Researcher: The target is a PepSY domain-containing protein from a Verrucomicrobiota bacterium, possibly just one domain of it: MAKYAPMALLLFCAWSFSNASDKIPISAVPSRVRAAVQYYAPGAQLIDAKVSEDRIYRTVYDCTYLRNVHLGSIKLSSRGQLIDIDESLVIEDVPPAVQATIRKETRQGLIKGIKLDALYGRAVYRVKSYFGNSTRIEISLTITPSGRVVARKISRGLLIFGYNLPTFPRKAQLTDAPNPRLV

The starting design is a 68-residue minibinder: MRSFELKVGDLRLLFDPERGIATMVKGNDIWIINVDESAEDYFDELEAKMSEEDKRAFRELRRFLRSQ

Folding the sequences together gives this model.
Amino acid sequence: MAKYAPMALLLFCAWSFSNASDKIPISAVPSRVRAAVQYYAPGAQLIDAKVSEDRIYRTVYDCTYLRNVHLGSIKLSSRGQLIDIDESLVIEDVPPAVQATIRKETRQGLIKGIKLDALYGRAVYRVKSYFGNSTRIEISLTITPSGRVVARKISRGLLIFGYNLPTFPRKAQLTDAPNPRLV
Amino acid sequence: MRSFELKVGDLRLLFDPERGIATMVKGNDIWIINVDESAEDYFDELEAKMSEEDKRAFRELRRFLRSQ
């Protein structure tokens, strides 16, 4: 009721307080959520868990885990839906198909970082790397766990001064993997 | 399927129907995106980071792709 604006404010404050994340024992994490942790981050061992309420997902579990000496975090609904995941990885930690894609797409360039991340409920690998022997051209990849490239982003850095942007190749050339001749 | 090309300021958007690839050029950056079952989620992520002017142009590409 609109005439009880002070009561609405009090309920809002109580609602905001009740949305605070509450630390819980690992054993209190539901089996469905623990199963989802193993699905998205195989071999992860939970070291911290918090529970909160969300407008969209309702009960949400925010877990910190250890996997292969890497700390990671994963946020899941009570039904095991992926909301977020964040883990920094080395190349040896990703699936073989993803490793092959990384090496191909970067032309075996120096890898700056690999992350396990979420793309709207989907686990993906995000890669930042130099391209080939370059230390100026950077490539970023978004790759599915099966090794399929979702997208490539190429940054040319200081090679471009506004109107000196490299001519966008005719349609066919832009659809290819980065050409070593462009380095 | 049909090709698409749009340029607004320093934003350039293209679609190659033969390869199923959308390309975005903005400043010194080039995005090369496979238009497959993951594309809408990736487009949502990109659009969220855009200026309002760039969003309007990007939505024209997305509308075009959805009409295919």
């Amino acid at each position: 009721m609109a005439k009880y604006a002070p009561m609405a404010l009090l309920l809002f404050c109580a609602w905001s307080f009740s949305n605070a994340s509450d630390k819980i024992p690992i054993s209190a994490v539901p089996s469905r959520v623990r199963a989802a942790v193993q699905y998205y981050a195989p071999g992860a061992q939970l070291i911290d868990a918090k529970v909160s309420e969300d407008r969209i997902y309702r009960t949400v579990y925010d877990c910190t885990y250890l996997r292969n000496v890497h700390l990671g975090s994963i946020k899941l609904s009570s039904r095991g839906q992926l909301i977020d995941i964040d883990e920094s990885l080395v190349i040896e930690d990703v699936p073989p198909a993803v490793q092959a894609t990384i090496r191909k797409e970067t032309r075996q360039g120096l890898i700056k970082g690999i992350k396990l991340d979420a793309l709207y409920g989907r686990a993906v690998y995000r890669v930042k790397s130099y391209f080939g022997n370059s230390t100026r051209i950077e490539i970023s990849l978004t790759i599915t766990p099966s090794g399929r490239v979702v997208a490539r982003k190429i940054s040319r850095g200081l090679l471009i001064f506004g109107y000196n942007l490299p001519t966008f190749p005719r349609k066919a050339q832009l659809t290819d993997a980065p050409n070593p001749r462009l380095v | 399927m049909r090709s698409f090309e749009l340029k607004v300021g320093d934003l350039r958007l293209l679609f190659d129907p033969e390869r199923g690839i959308a390309t975005m050029v903005k400043g010194n950056d080039i995005w090369i995106i496979n238009v497959d079952e993951s594309a809408e989620d990736y487009f949502d992520e990109l659009e969220a980071k855009m200026s309002e002017e760039d969003k309007r142009a990007f939505r024209e590409l997305r509308r075009f792709l959805r009409s295919q």

Where do they meet?

Modeller: The binder's fourth strand pairs with the edge of a target sheet, making backbone hydrogen bonds from binder Ile30, Ile32 and Asn34 to target Ile154, Arg152 and Val150. The next loop and the first helix lie against target Leu119 and Tyr120 and the positively charged Arg122, Arg126 and Arg148. All structures and outcomes here come from computer prediction, with nothing measured in a lab.

Researcher: The first design is Arg12Ile + Ser38Asp + Asp44Ser. Binder Arg12, in the second strand, only grazes target Phe168. In the first helix, Ser38 hydrogen-bonds to target Arg122 and Arg148 and rests on Val150, while Asp44 lies against Tyr120. What happens?

Modeller: It ranks higher and becomes the template, the design that further mutations build on. Asp38 forms salt bridges with both arginines and still touches Val150. Ser44 stays against Tyr120, Ile12 has no lasting target contact, and binder Glu37 loses a backbone hydrogen bond to Arg122. A carboxylate between two positive groups is the likeliest source of the gain, though the three mutations are not separated.

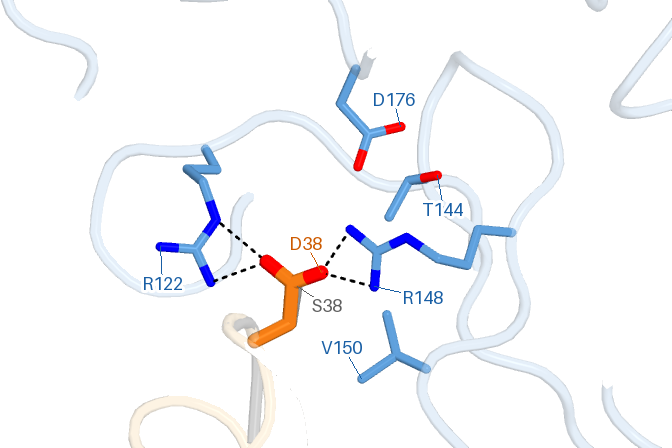
Ser38Asp near target Arg122, Arg148 and Val150, with the old side chain gray, the new one orange and target residues blue. Each close-up shows one of several predicted models, with close polar atoms joined by dashes; a bond that most other predictions lack is treated as absent in the text.

Researcher: What about Phe15Tyr + Ser44Asp + Leu65Ile? Binder Ser44 touches target Tyr120, while Phe15 in the second strand and Leu65 in the second helix make no steady contact.

Modeller: The ranking is essentially unchanged, so the template stays. The binder shifts, but Asp44 rests on Tyr120 as serine does, and Tyr15 and Ile65 remain off the interface. Position 44 seems to accept either small polar residue.

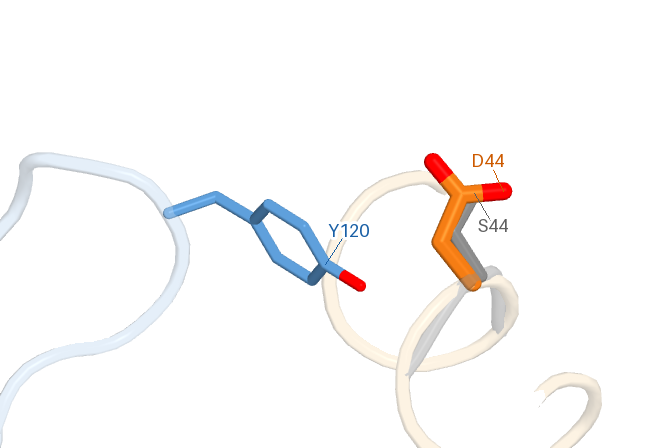
Ser44Asp beside target Tyr120.

Researcher: Next is Arg19Tyr + Asn34Leu + Glu45Asp. Binder Arg19, in a loop, brushes target Arg170. Asn34 hydrogen-bonds to the backbone of target Val149 and Val150, and Glu45, in the first helix, touches Leu119 and forms a salt bridge with Arg126.

Modeller: This one ranks far lower, and no reliable complex is predicted. Leucine cannot make asparagine's side-chain hydrogen bond, and the shorter aspartate may not reach Arg126. Either could matter, as could the loop mutation.

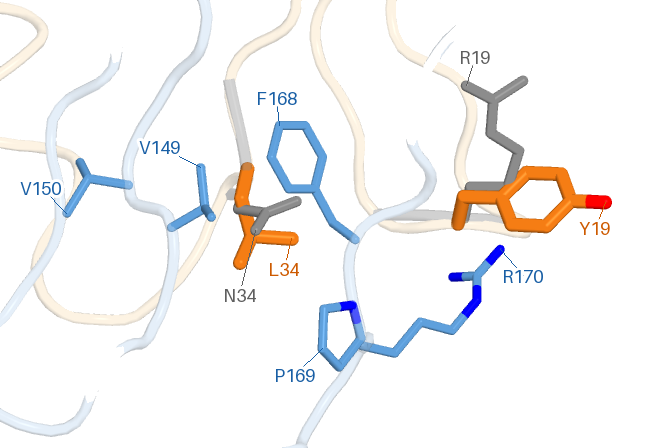
Arg19Tyr and Asn34Leu with target Val149, Val150, Phe168 and Arg170.

Researcher: And Trp31Phe alone? Binder Trp31 sits in the pairing strand, against target Lys153.

Modeller: It ranks level with the template and is not kept. Phe31 also lies against Lys153, although the binder moves and its Asp29 loses a hydrogen bond to target Ser155. The smaller ring apparently covers the lysine's hydrocarbon stem well enough.

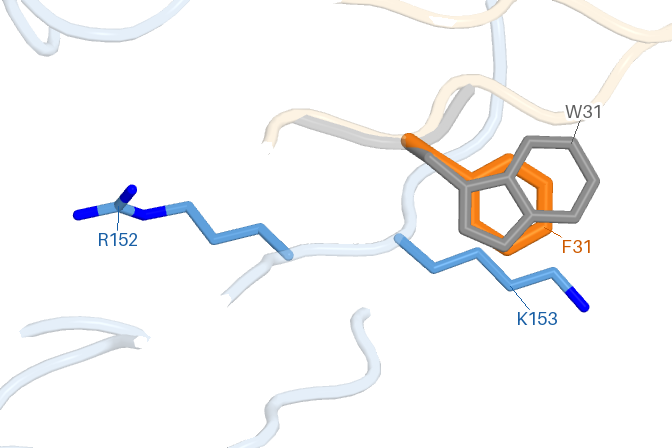
Trp31Phe beside target Arg152 and Lys153.

Researcher: How does Pro17Trp fare? Binder Pro17 is a loop residue with no regular target contact.

Modeller: The design ranks far lower, with no dependable placement on the target. Interface contacts don't explain that. Proline restricts the backbone, so a bulky, less constrained replacement may disturb a turn that the binder's fold relies on.

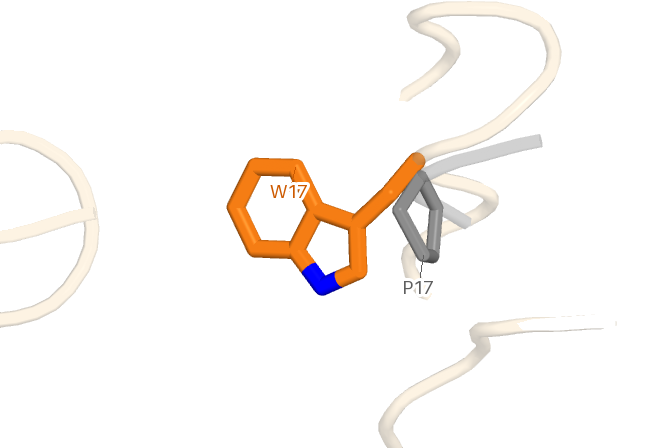
Pro17Trp, with no target residue close enough to draw.

Researcher: Then Glu18Leu, in the same loop. Binder Glu18 makes no steady contact either.

Modeller: There is no real change in rank, and the template stands. The binder settles differently, with Leu18 still out of contact. This position probably has less of a structural role than its neighbour.

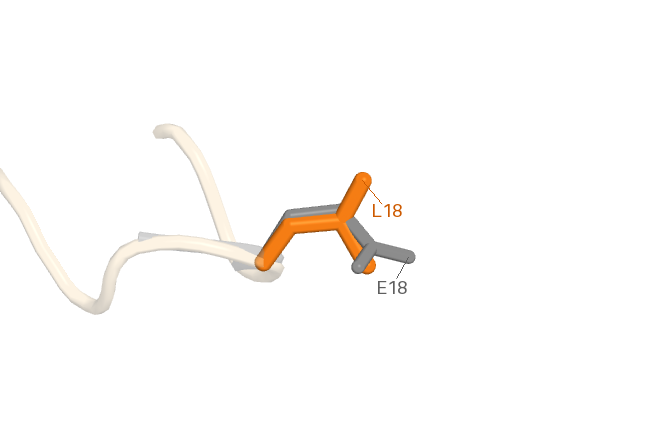
Glu18Leu, with no target residue within drawing range.

Researcher: What does Glu37Lys do? Binder Glu37, in the loop before the first helix, has a salt bridge with target Arg148.

Modeller: It ranks about the same and is not carried forward. Lys37 puts a positive charge near Arg148, the binder repositions, and its Glu5 picks up a contact with target Leu174. The Glu37 bridge looks dispensable here, perhaps because binder Asp36 and Asp38 already pair with that arginine.

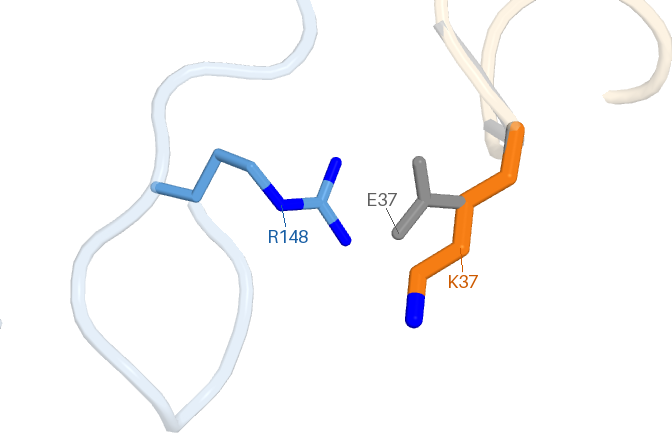
Glu37Lys next to target Arg148.

Researcher: Now Asp41Asn. Binder Asp41, in the first helix, lies against target Leu119 and Tyr120 and makes a salt bridge with Arg122.

Modeller: The design ranks higher, making it the new template. The binder shifts, and Asn41 keeps both packing contacts but loses the salt bridge, so the contacts alone don't account for the gain. A neutral amide may sit more comfortably against leucine and tyrosine, or ease repulsion among the binder's clustered acids, while Asp38 still pairs with Arg122.

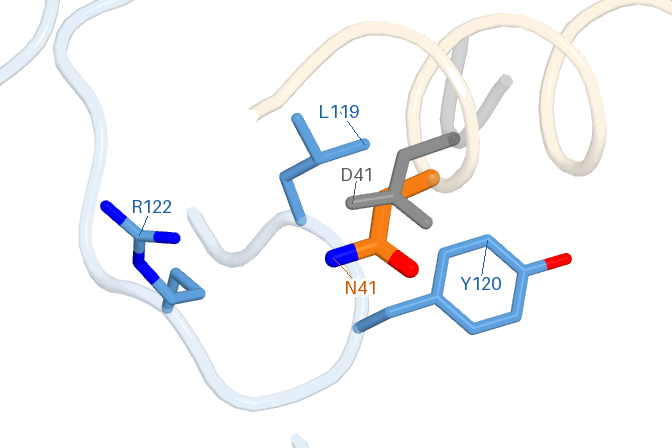
Asp41Asn among target Leu119, Tyr120 and Arg122.

Researcher: Consider Arg19His + Asp36Ile + Asp38Glu. Binder Arg19 skims target Arg170, and Asp36, in the loop after the pairing strand, forms a salt bridge with Arg148. Asp38 bridges Arg122 and Arg148 and touches Val150.

Modeller: That combination ranks far lower, leaving the binding arrangement uncertain. Isoleucine removes a negative partner for Arg148, and glutamate may be too long for the space Asp38 occupies. The loss can't be pinned on any one of the three.

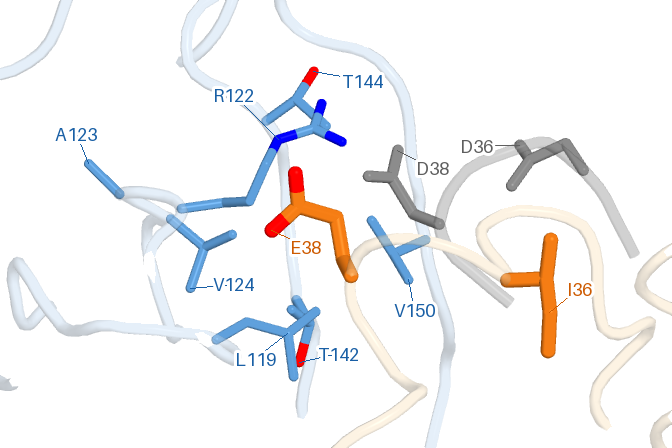
Asp38Glu and Asp36Ile with target residues including Leu119, Arg122 and Val150.

Researcher: What about Ile30Glu? Binder Ile30 pairs through its backbone with target Ile154.

Modeller: It ranks higher and takes over as the template. Glu30 keeps the backbone bond and adds a salt bridge to target Arg156. As the binder shifts, its Ile32 comes to rest on target Arg152 and Ile154, and its Glu37 gains a bridge to Arg122, while its Asn28 loses touch with Gly157. The new charge pair plausibly secures this end of the strand, and the added packing may help too.

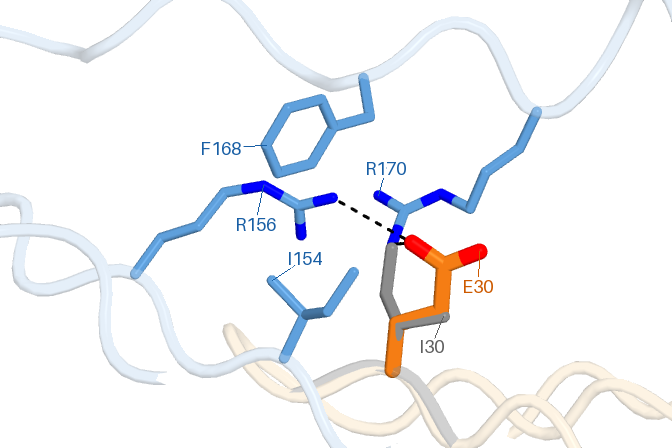
Ile30Glu near target Ile154, Arg156, Phe168 and Arg170.

Researcher: Next, Met1Ile + Asp36Glu + Ser67Ile. Binder Asp36 pairs with target Arg148, while Met1 and Ser67, at opposite ends of the chain, have no stable contact.

Modeller: The result ranks far lower, and the prediction gives no trustworthy complex. Glutamate keeps the charge, so if position 36 is responsible, side-chain length or loop shape probably matters as well. The two terminal mutations can't be ruled out.

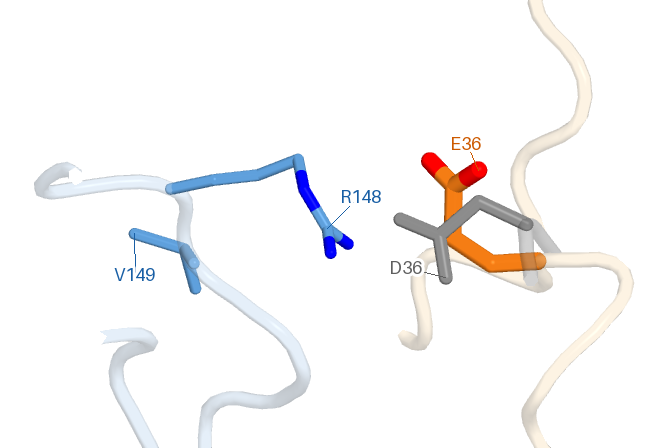
Asp36Glu beside target Arg148 and Val149.

Researcher: And Ile32Arg? Binder Ile32 shares a backbone hydrogen bond with target Arg152 and nestles against Arg152 and Ile154.

Modeller: Far lower is where it ranks. The binder moves, and Arg32 retains the backbone bond but loses both packing contacts. A branched hydrophobic side chain seems to suit Ile154 and the stem of Arg152, whereas arginine brings positive charge to an already positive edge.

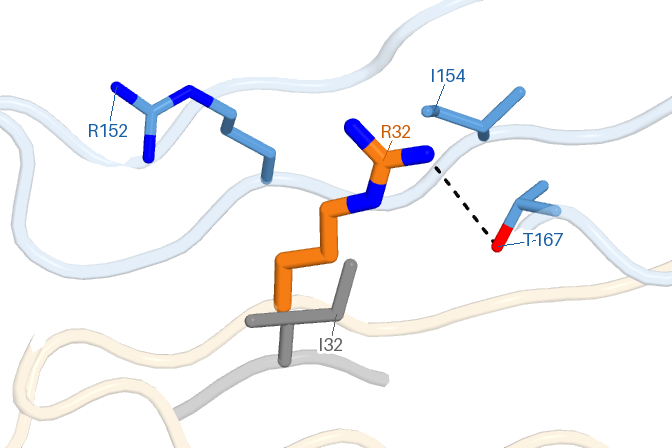
Ile32Arg with target Arg152, Ile154 and Thr167.

Researcher: How about Glu5Tyr + Glu30Lys + Asn34Leu? Binder Glu5, in the first strand, has no consistent contact. Glu30 bonds to the backbone of target Ile154 and pairs with Arg156, and Asn34 bonds to Val149 and Val150.

Modeller: With these it ranks far lower, and no convincing complex emerges. Lys30 would replace attraction to Arg156 with repulsion, and Leu34 would give up a side-chain hydrogen bond. Both designs carrying Asn34Leu fall sharply, which is suggestive, but each has other mutations.

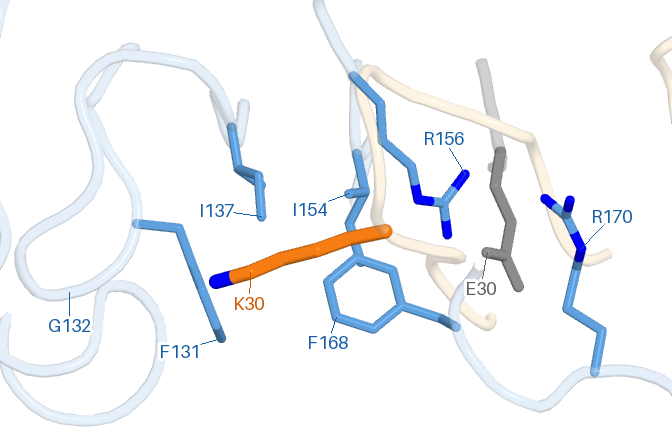
Glu30Lys among target residues including Ile154, Arg156 and Arg170.

Researcher: Take Met1Gln + Phe15Asp + Glu30His. Binder Met1 and Phe15 make no steady contact, and Glu30 has its bonds to target Ile154 and Arg156.

Modeller: This design ranks far lower, with the binder's position unresolved. Histidine can't form the bridge to Arg156, but the earlier templates manage without it using isoleucine, so that is unlikely to be the whole reason. Asp15 may destabilise the binder by putting a charge where an aromatic ring probably supports the fold.

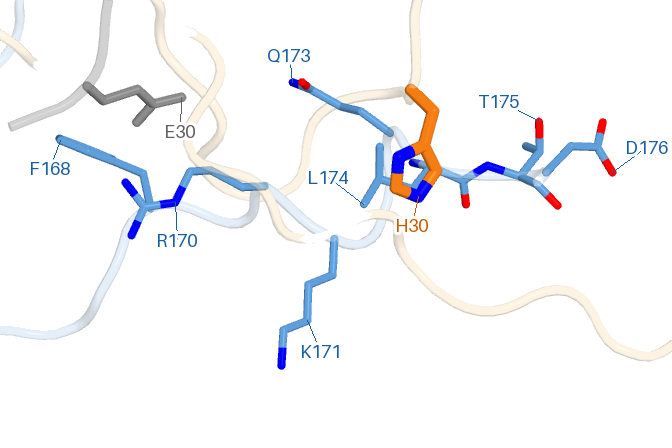
Glu30His with target residues including Phe168, Arg170 and Lys171.

Researcher: What happens with Phe4Ile + Glu5Leu + Asp36Asn? Binder Phe4 and Glu5, in the first strand, have no lasting contact, and Asp36 has its salt bridge to target Arg148.

Modeller: Compared with the template, it ranks far lower. The binder shifts, Leu5 touches target Leu165, and neither Ile4 nor Asn36 holds a contact. Binder Ile32 and Ile33 come away from target Ile154 and Ala151, and Asn34 loses its bond to Val149. Neutralising position 36 may loosen the adjoining strand, although the first-strand mutations could also contribute.

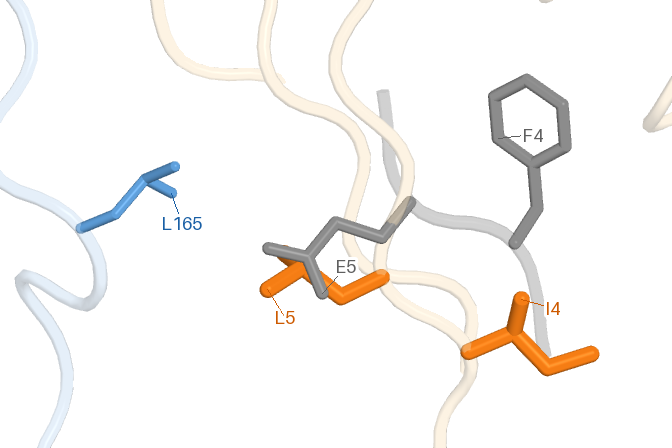
Glu5Leu and Phe4Ile with target Leu165.

Researcher: Which design comes out best overall?

Modeller: The one carrying Arg12Ile + Ile30Glu + Ser38Asp + Asp41Asn + Asp44Ser. It ranks far higher than the start, and its interface is predicted with confidence. Its sequence is: MRSFELKVGDLILLFDPERGIATMVKGNDEWIINVDEDAENYFSELEAKMSEEDKRAFRELRRFLRSQ

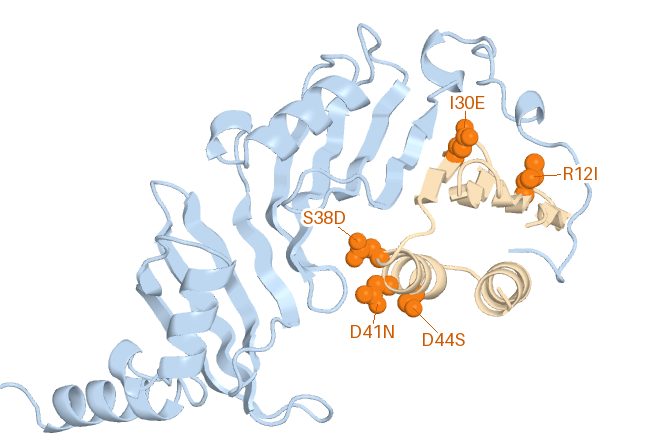
The whole final complex, with the target pale blue, the binder pale orange and side chains that differ from the start as orange spheres.

Researcher: So what does this target want from a binder?

Modeller: The predictions favor a strand paired along target residues 150 to 156, with Glu30 reaching Arg156, hydrophobic Ile32 against Arg152 and Ile154, an aromatic residue at 31 over Lys153, and Asn34 bonding to Val149. Beyond the strand, they favor short acids at binder positions 36 and 38 for target Arg148 and Arg122, with Glu45 retained for Arg126, though that evidence comes from combined mutations. Acids don't help everywhere: neutral Asn41 does better against target Leu119 and Tyr120, and binder positions 37 and 44 appear tolerant.

The clearest things to avoid are arginine at binder position 32 and tryptophan in place of Pro17. Replacing Asn34 or Asp36, or putting lysine or histidine at 30, also looks risky in the predictions, though none of these mutations appears alone.